The target is the methicillin resistance regulatory protein MecI.

Target sequence: MEKELTKVELQLMNVLWDKEAAFVNDILEALPDPKPAYNTVSTFMRILVNKGFVDYKAMGKSHQYFPLVSREAYMDYFLSGVKNTFFRGSFQSMLSFFAKKENLSKKQMDELIALLNENKR

Starting binder sequence: SQKRVRRVVLILAKLVLRAVKRPPDPMLEAQIHFIIKILEQIVKRYKDNEDYKLYKEVLKVSKEIFYKGRNDPELIEKLKKLYEKLKKRE

Folding the sequences together gives this model.
């Protein structure tokens, strides 16, 4: 239902996507120092369950959380949102912006743009 | 064309290897995801290229690392070896 993740929620989802399934203690071990309290992470996991991003299994006394939304599916949503919000739905504008952010060199971006143009339908 | 697809496959591998070394960067991750989706659509057009199997393997391992196994050192080392192998053919 709700598709937007806060910075903290995304941090937790990244841990869960890396682990595929995890208990709160496993998540805590993966978080950088200073670590949040156990109950803080447990509360965020319940929020993510309510948002439909994770579910859990009872495993003895603990809940083992796992993602319902794959990293790939979230990235589809995220990329579409970036394109629409900041680039008016334009792939070429978004590619140009990525080159300016220095995540890709200009040469690397030119190669990608040229490849897309060679394979346009 | 043939040289360009090789260069883009090399770009993907290099970016994935960079992403596993750094804290999450939403824009870098969006770029990687986008390149993966592009290559998924077009790599089959190069099936007659002598390096086609290598392109597919780089794409496959890149996806495994990026979407699922970011902390798997065996997958990361495999991608490094594939990168170097493909780079030497450039």
């Amino acid at each position: 239902m709700e598709k937007e993740l806060t910075k903290v929620e995304l941090q937790l989802m990244n841990v869960l996507w890396d682990k595929e399934a995890a208990f709160v203690n496993d998540i805590l071990e993966a978080l950088p120092d200073p670590k949040p309290a156990y109950n803080t992470v447990s509360t965020f996991m319940r929020i993510l369950v309510n948002k439909g991003f994770v579910d859990y299994k009872a495993m003895g006394k603990s809940h083992q959380y796992f993602p319902l939304v794959s990293r790939e599916a979230y990235m589809d949503y995220f990329l579409s949102g970036v394109k629409n919000t900041f680039f008016r739905g334009s792939f070429q504008s978004m590619l140009s912006f990525f080159a300016k952010k220095e995540n890709l060199s200009k040469k690397q971006m030119d190669e990608l743009i040229a490849l897309l143009n060679e394979n346009k339908r | 064309s043939q040289k360009r697809v090789r260069r883009v496959v090399l770009i993907l591998a290099k970016l994935v290897l960079r992403a596993v070394k750094r804290p999450p960067d939403p824009m870098l991750e969006a770029q990687i995801h986008f390149i993966i989706k592009i290559l998924e659509q077009i790599v089959k057009r190069y099936k007659d290229n002598e390096d086609y199997k290598l392109y597919k393997e780089v794409l496959k391992v890149s996806k495994e690392i990026f979407y699922k196994g970011r902390n798997d050192p065996e997958l990361i080392e495999k991608l490094k070896k594939l990168y170097e192998k493909l780079k030497k053919r450039e």

All structures and binding effects described here are predicted by computation, not measured in a laboratory.

How does Val8Leu + Phe34Lys in the binder alter its interaction with the target?

Result: The predicted interaction is diminished, so the starting design remains the running best. Val8 rests against the target's Glu111, Leu112 and Leu115, and Phe34 against its Leu79, Phe91 and Leu95. The variant has no reliable bound structure. Placing a charge among hydrophobic side chains is probably costly, though Leu8 may contribute.

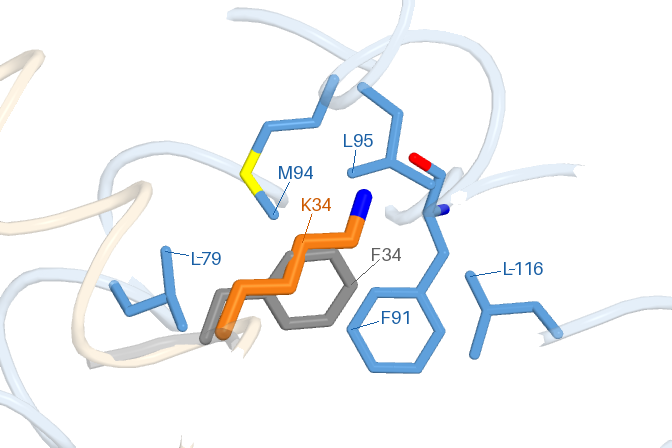
Binder Phe34Lys, with the variant laid onto the earlier pose, shows the old side chain in gray, the new in orange, and target Leu79, Phe91 and Leu95 in blue. Here and below, any dashes link polar atoms that lie close in one sampled model; only those that persist from model to model count as bonds in the text.

Good or bad for binding: Asn71Lys?

Result: Good, by prediction, and this becomes the running best. Loop residue Asn71 only grazes the target's Asp18, and Lys71 makes no lasting contact, so the gain has no clear local explanation. Elsewhere, binder Lys14 gains a salt bridge to target Glu102, while binder Arg7 loses one to Glu111.

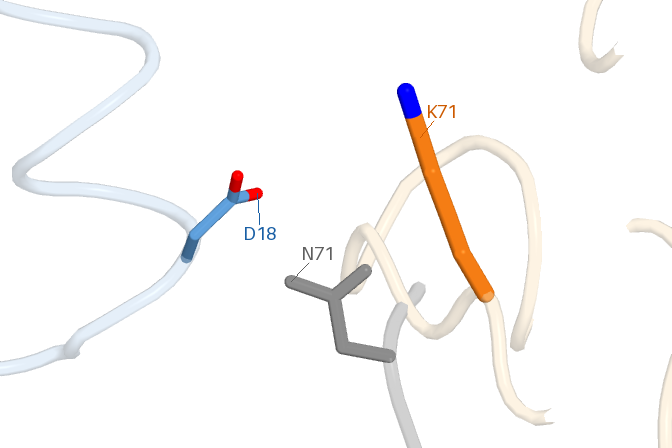
Binder Asn71Lys is shown with target Asp18.

How is binding affected by Glu29Met + His33Lys?

Result: Very negatively in the model, and both substitutions are dropped. In helix 2, Glu29 merely brushes the target's Met75, but His33 lies against Met75, Asp76 and Leu79 and hydrogen-bonds to Asp76. No dependable pose emerges. Losing the histidine ring is the likelier cause, though the pair cannot be separated here.

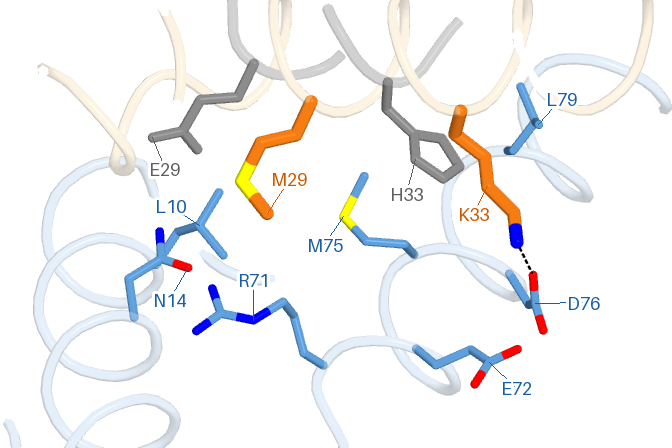
Binder His33Lys and Glu29Met are shown with target Met75, Asp76 and Leu79.

Does binding survive Leu15Thr + Ala30Glu + Gln41Asn + Gly69Ala intact?

Result: No, predicted binding weakens sharply, and the running best stands. Leu15 contacts the target's Glu102 and Ala30 its Phe78, while Gln41 and Gly69 hardly reach the target. The variant cannot be placed with confidence. A larger, charged residue at 30 may suit its hydrophobic surroundings poorly, but no single substitution can be blamed.

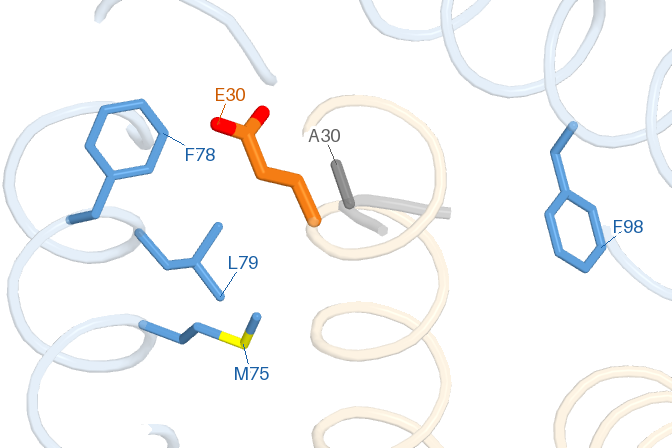
Binder Ala30Glu is shown with target Met75, Phe78, Leu79 and Phe98.

Does Ala30Ser make this a better binder?

Result: No, it is predicted to be a worse one and is not kept. Ala30 sits against the target's Phe78, whereas Ser30 loses that contact and only skims Met75 and Leu79. Even a small hydroxyl seems unwelcome on this nonpolar surface.

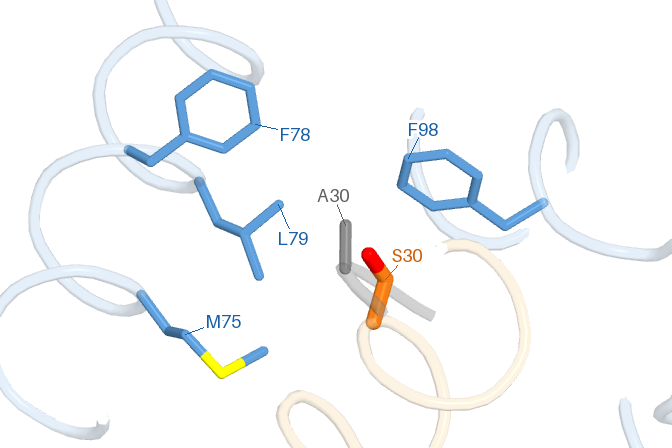
Binder Ala30Ser is shown with target Met75, Phe78 and Leu79.

How does Phe34Met alter the way the binder recognises the target?

Result: Predicted recognition is essentially unchanged, and the running best keeps Phe34. Methionine preserves the contacts with the target's Phe91, Met94, Leu95 and Phe98, although it misses Leu79. This pocket appears to need hydrophobic bulk more than an aromatic ring.

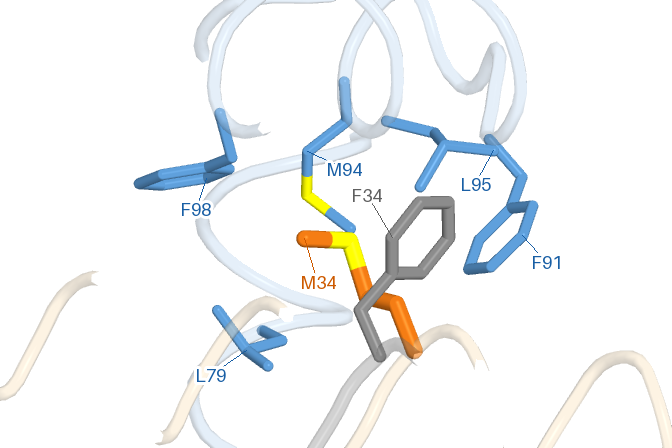
Binder Phe34Met is shown with target Leu79, Phe91, Met94, Leu95 and Phe98.

What does Met27Trp do to the interaction between binder and target?

Result: The computed interaction is greatly diminished, so Met27 stays. It nestles against the target's Val82 and Phe98, while the tryptophan variant finds no convincing pose. The rigid double ring may be too large for this spot.

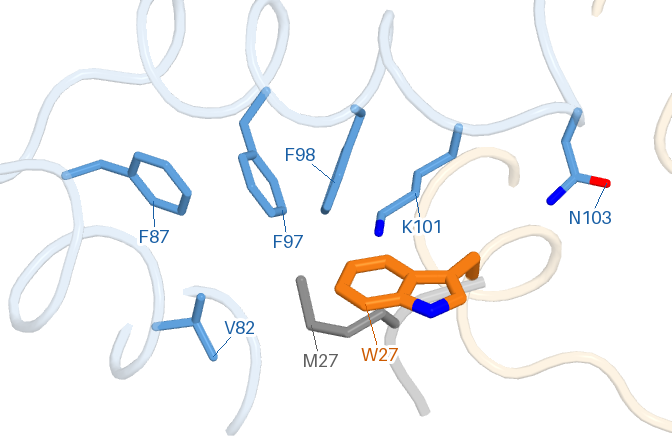
Binder Met27Trp is shown with target Val82, Phe87 and Phe98.

Is Arg4Tyr + Ile38Ala good or bad for binding?

Result: Bad, according to the prediction, and neither is retained. In helix 1, Tyr4 keeps arginine's contact with the target's Glu111 and adds Gln108. Ala38, like Ile38, touches target Leu116, but with much less nonpolar surface. That shrinkage, or the lost charge near Glu111, could explain the decline.

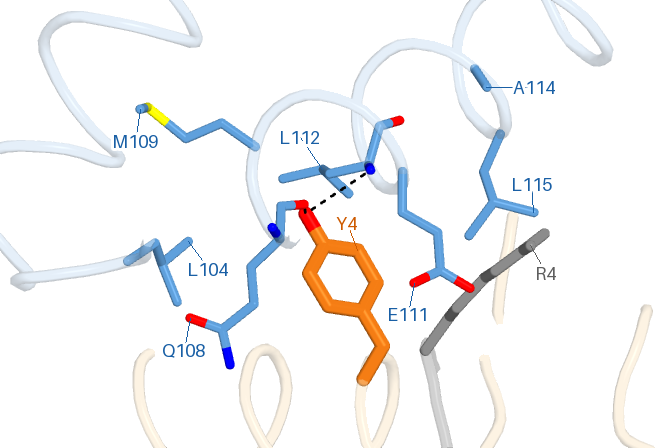
Binder Arg4Tyr is shown with target Gln108 and Glu111.

How does binding respond to His33Met?

Result: Very negatively, as modelled, and His33 stays. No trustworthy pose is found. Methionine could cover the target's Met75 and Leu79 but cannot donate histidine's hydrogen bonds to the side chain and backbone of Asp76. Together with the lysine variant, this suggests that ring shape and polar bonding both matter.

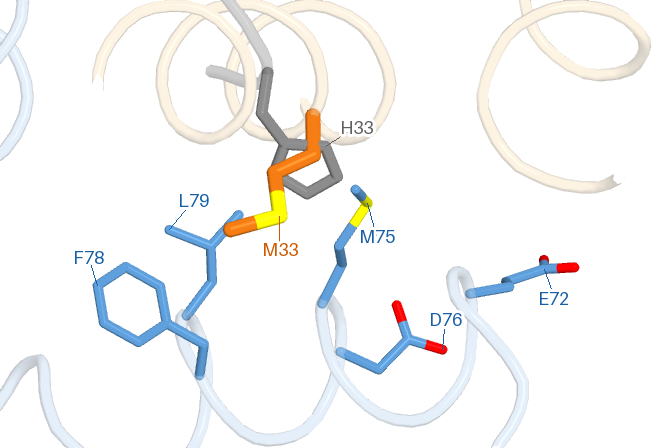
Binder His33Met is shown with target Met75, Asp76 and Leu79.

Does binding come through Tyr67Phe intact?

Result: No, it is expected to weaken greatly, and the substitution is discarded. Tyr67, in helix 3, leans on the target's Glu72 and makes a backbone hydrogen bond with Arg71. Removing just its hydroxyl leaves no reliable pose, which these contacts do not readily explain.

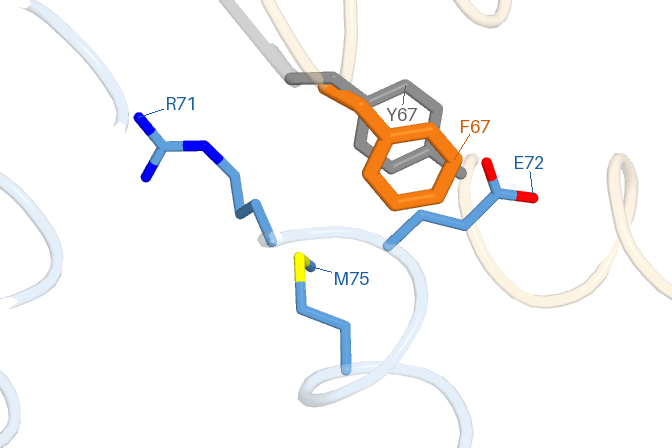
Binder Tyr67Phe is shown with target Arg71, Glu72 and Met75.

Does Arg7Gln + Ile38Thr + Arg45Pro + Tyr46Thr make a better binder?

Result: No, a worse one by prediction, so the running best holds. Position 7 shifts from the target's Gln108 to Glu111, and Thr38 scarcely reaches Leu116, which Ile38 packs against. Pro45 forfeits arginine's salt bridge to target Glu118 and may disturb the end of helix 2. Thr46 loses a faint contact with Leu115. Any of these could contribute.

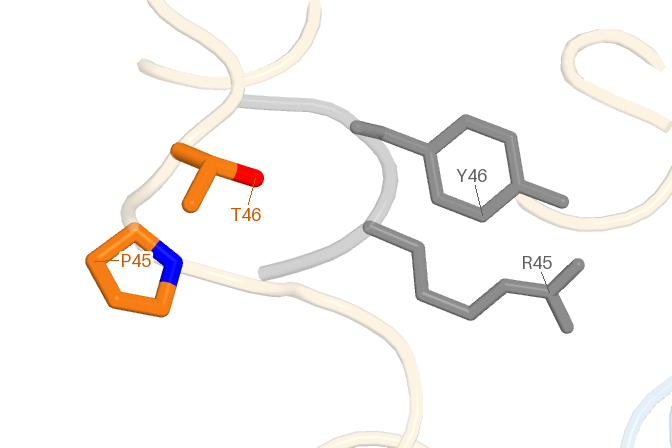
Binder Arg45Pro and Tyr46Thr are shown with the old binder laid onto the new pose and no target residue close enough to draw.

How does Arg45Lys + Tyr67Glu alter recognition of the target?

Result: Predicted recognition worsens markedly, and both are dropped. No credible pose is available. Lys45 retains the charge that pairs Arg45 with the target's Glu118, whereas Glu67 replaces a ring lying against target Glu72 with a like charge. Position 67 is the stronger suspect, since even phenylalanine fares badly there.

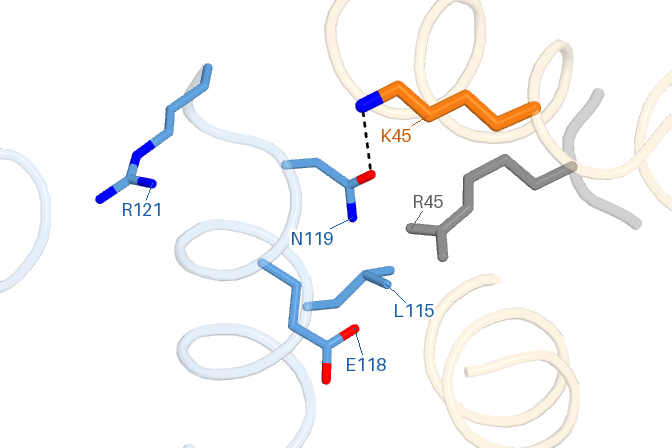
Binder Arg45Lys is shown with target Leu115, Glu118 and Asn119.

How does Arg7Thr + Phe34Thr + Gln41Tyr + Tyr67His change the interaction?

Result: The modelled interaction is severely diminished, and the running best is unchanged. Arg7 contacts the target's Gln108 and Gln41 grazes Asn119, but the new contacts are uncertain. Threonine is probably too small and polar for the pocket Phe34 fills, and Tyr67 is again replaced. The individual effects remain unresolved.

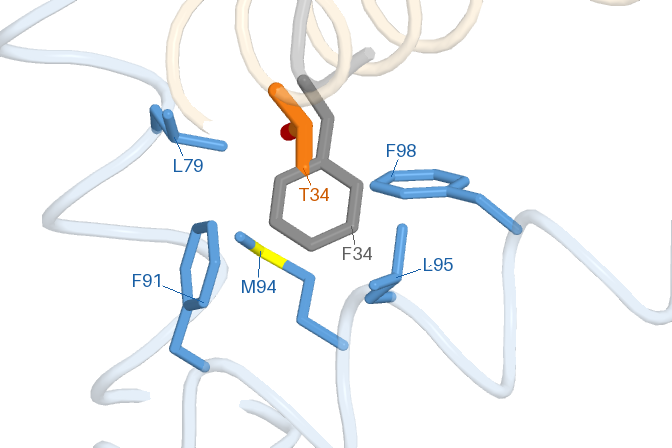
Binder Phe34Thr is shown with target Leu79, Phe91, Met94, Leu95 and Phe98.

Good or bad for binding: Pro26Ile + Asp72Asn?

Result: Very good, by prediction, and this becomes the running best. Early in helix 2, Pro26 touches only the target's Phe78, while Ile26 also reaches Leu10 and Met75. The binder's loop position 72 makes no steady contact as either residue. Wider hydrophobic coverage is the plausible explanation, although Ile26 is not tested alone.

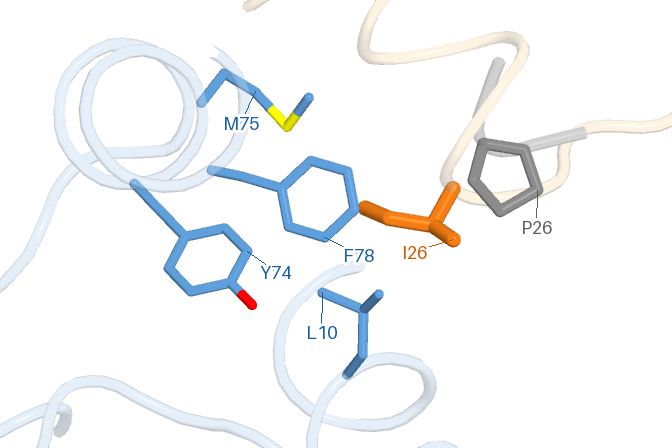
Binder Pro26Ile is shown with target Leu10, Met75 and Phe78.

How is binding affected by Ile42Leu?

Result: Negatively in the model, so Ile42 stays. Isoleucine meets both Leu115 and Leu116 of the target, but leucine meets only Leu115. Binder Arg7 also loses its regained salt bridge to Glu111. The side chains are equal in size, so the branching position probably matters.

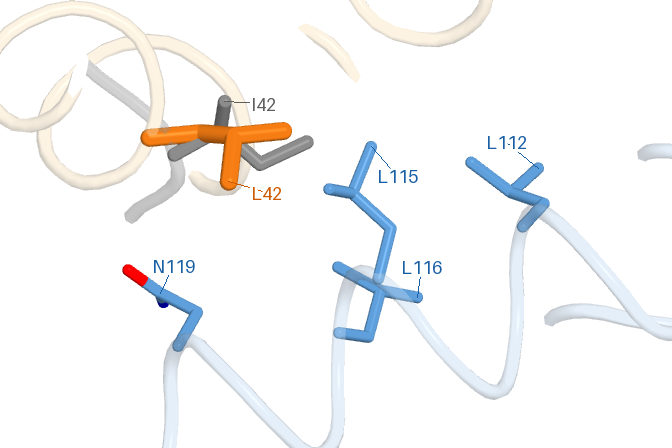
Binder Ile42Leu is shown with target Leu115 and Leu116.

Does binding survive Arg4Met + Met27Tyr + Tyr46His + Lys78Arg intact?

Result: Yes, it is predicted to improve, and this becomes the running best. Arg4 touches only the target's Leu115, whereas Met4 spreads across Gln108, Glu111, Leu112 and Leu115. Tyr27 keeps methionine's contact with Phe78 but loses Val82. His46 gives up tyrosine's packing on Leu115 and hydrogen bond to Glu118, and binder position 78 has no steady contact either way. Met4 may drive the gain, but nothing isolates it.

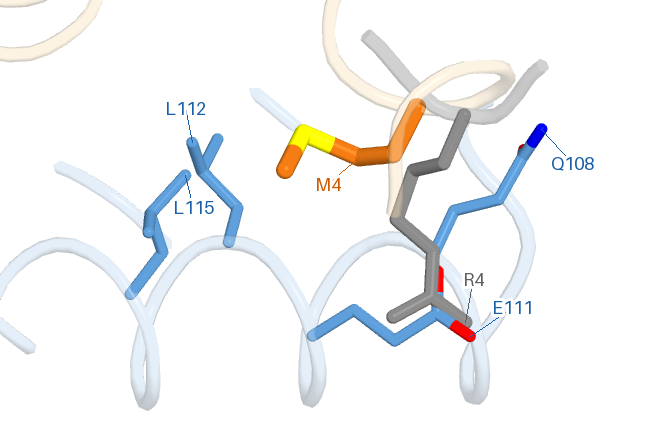
Binder Arg4Met, with the old binder laid onto the new pose, is shown with target Gln108, Glu111, Leu112 and Leu115.

This last variant is the overall best, with a confidently modelled interface and far better predicted binding than the start. It carries Arg4Met + Pro26Ile + Met27Tyr + Tyr46His + Asn71Lys + Asp72Asn + Lys78Arg.

Final binder sequence: SQKMVRRVVLILAKLVLRAVKRPPDIYLEAQIHFIIKILEQIVKRHKDNEDYKLYKEVLKVSKEIFYKGRKNPELIERLKKLYEKLKKRE

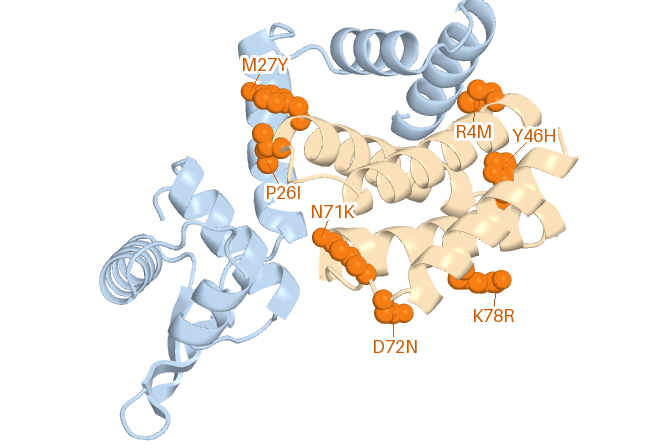
The final complex shows the target in pale blue, the binder in pale orange, and side chains that differ from the start as orange spheres.

The predictions favor a binder whose helix 2 presents well-fitted hydrophobic side chains to MecI. They support phenylalanine or methionine at 34 for the pocket around target Phe91, Leu95 and Phe98, alanine at 30 against Phe78, and isoleucine at 42 beside Leu116. Ile26, Ile38 and, in helix 1, Met4 also look useful, though the evidence comes from combined substitutions.

Among polar contacts, the predictions favor His33 bonding to target Asp76 and Tyr67 beside Arg71 and Glu72. In the final model, binder Lys14, Lys37, Arg70 and Lys71 form salt bridges with target Glu102, Glu72, Glu20 and Asp18, respectively. The changes to avoid are polar or charged residues at binder positions 30 and 34, tryptophan at 27, leucine at 42, probably smaller residues at 38, and replacement of His33 or Tyr67.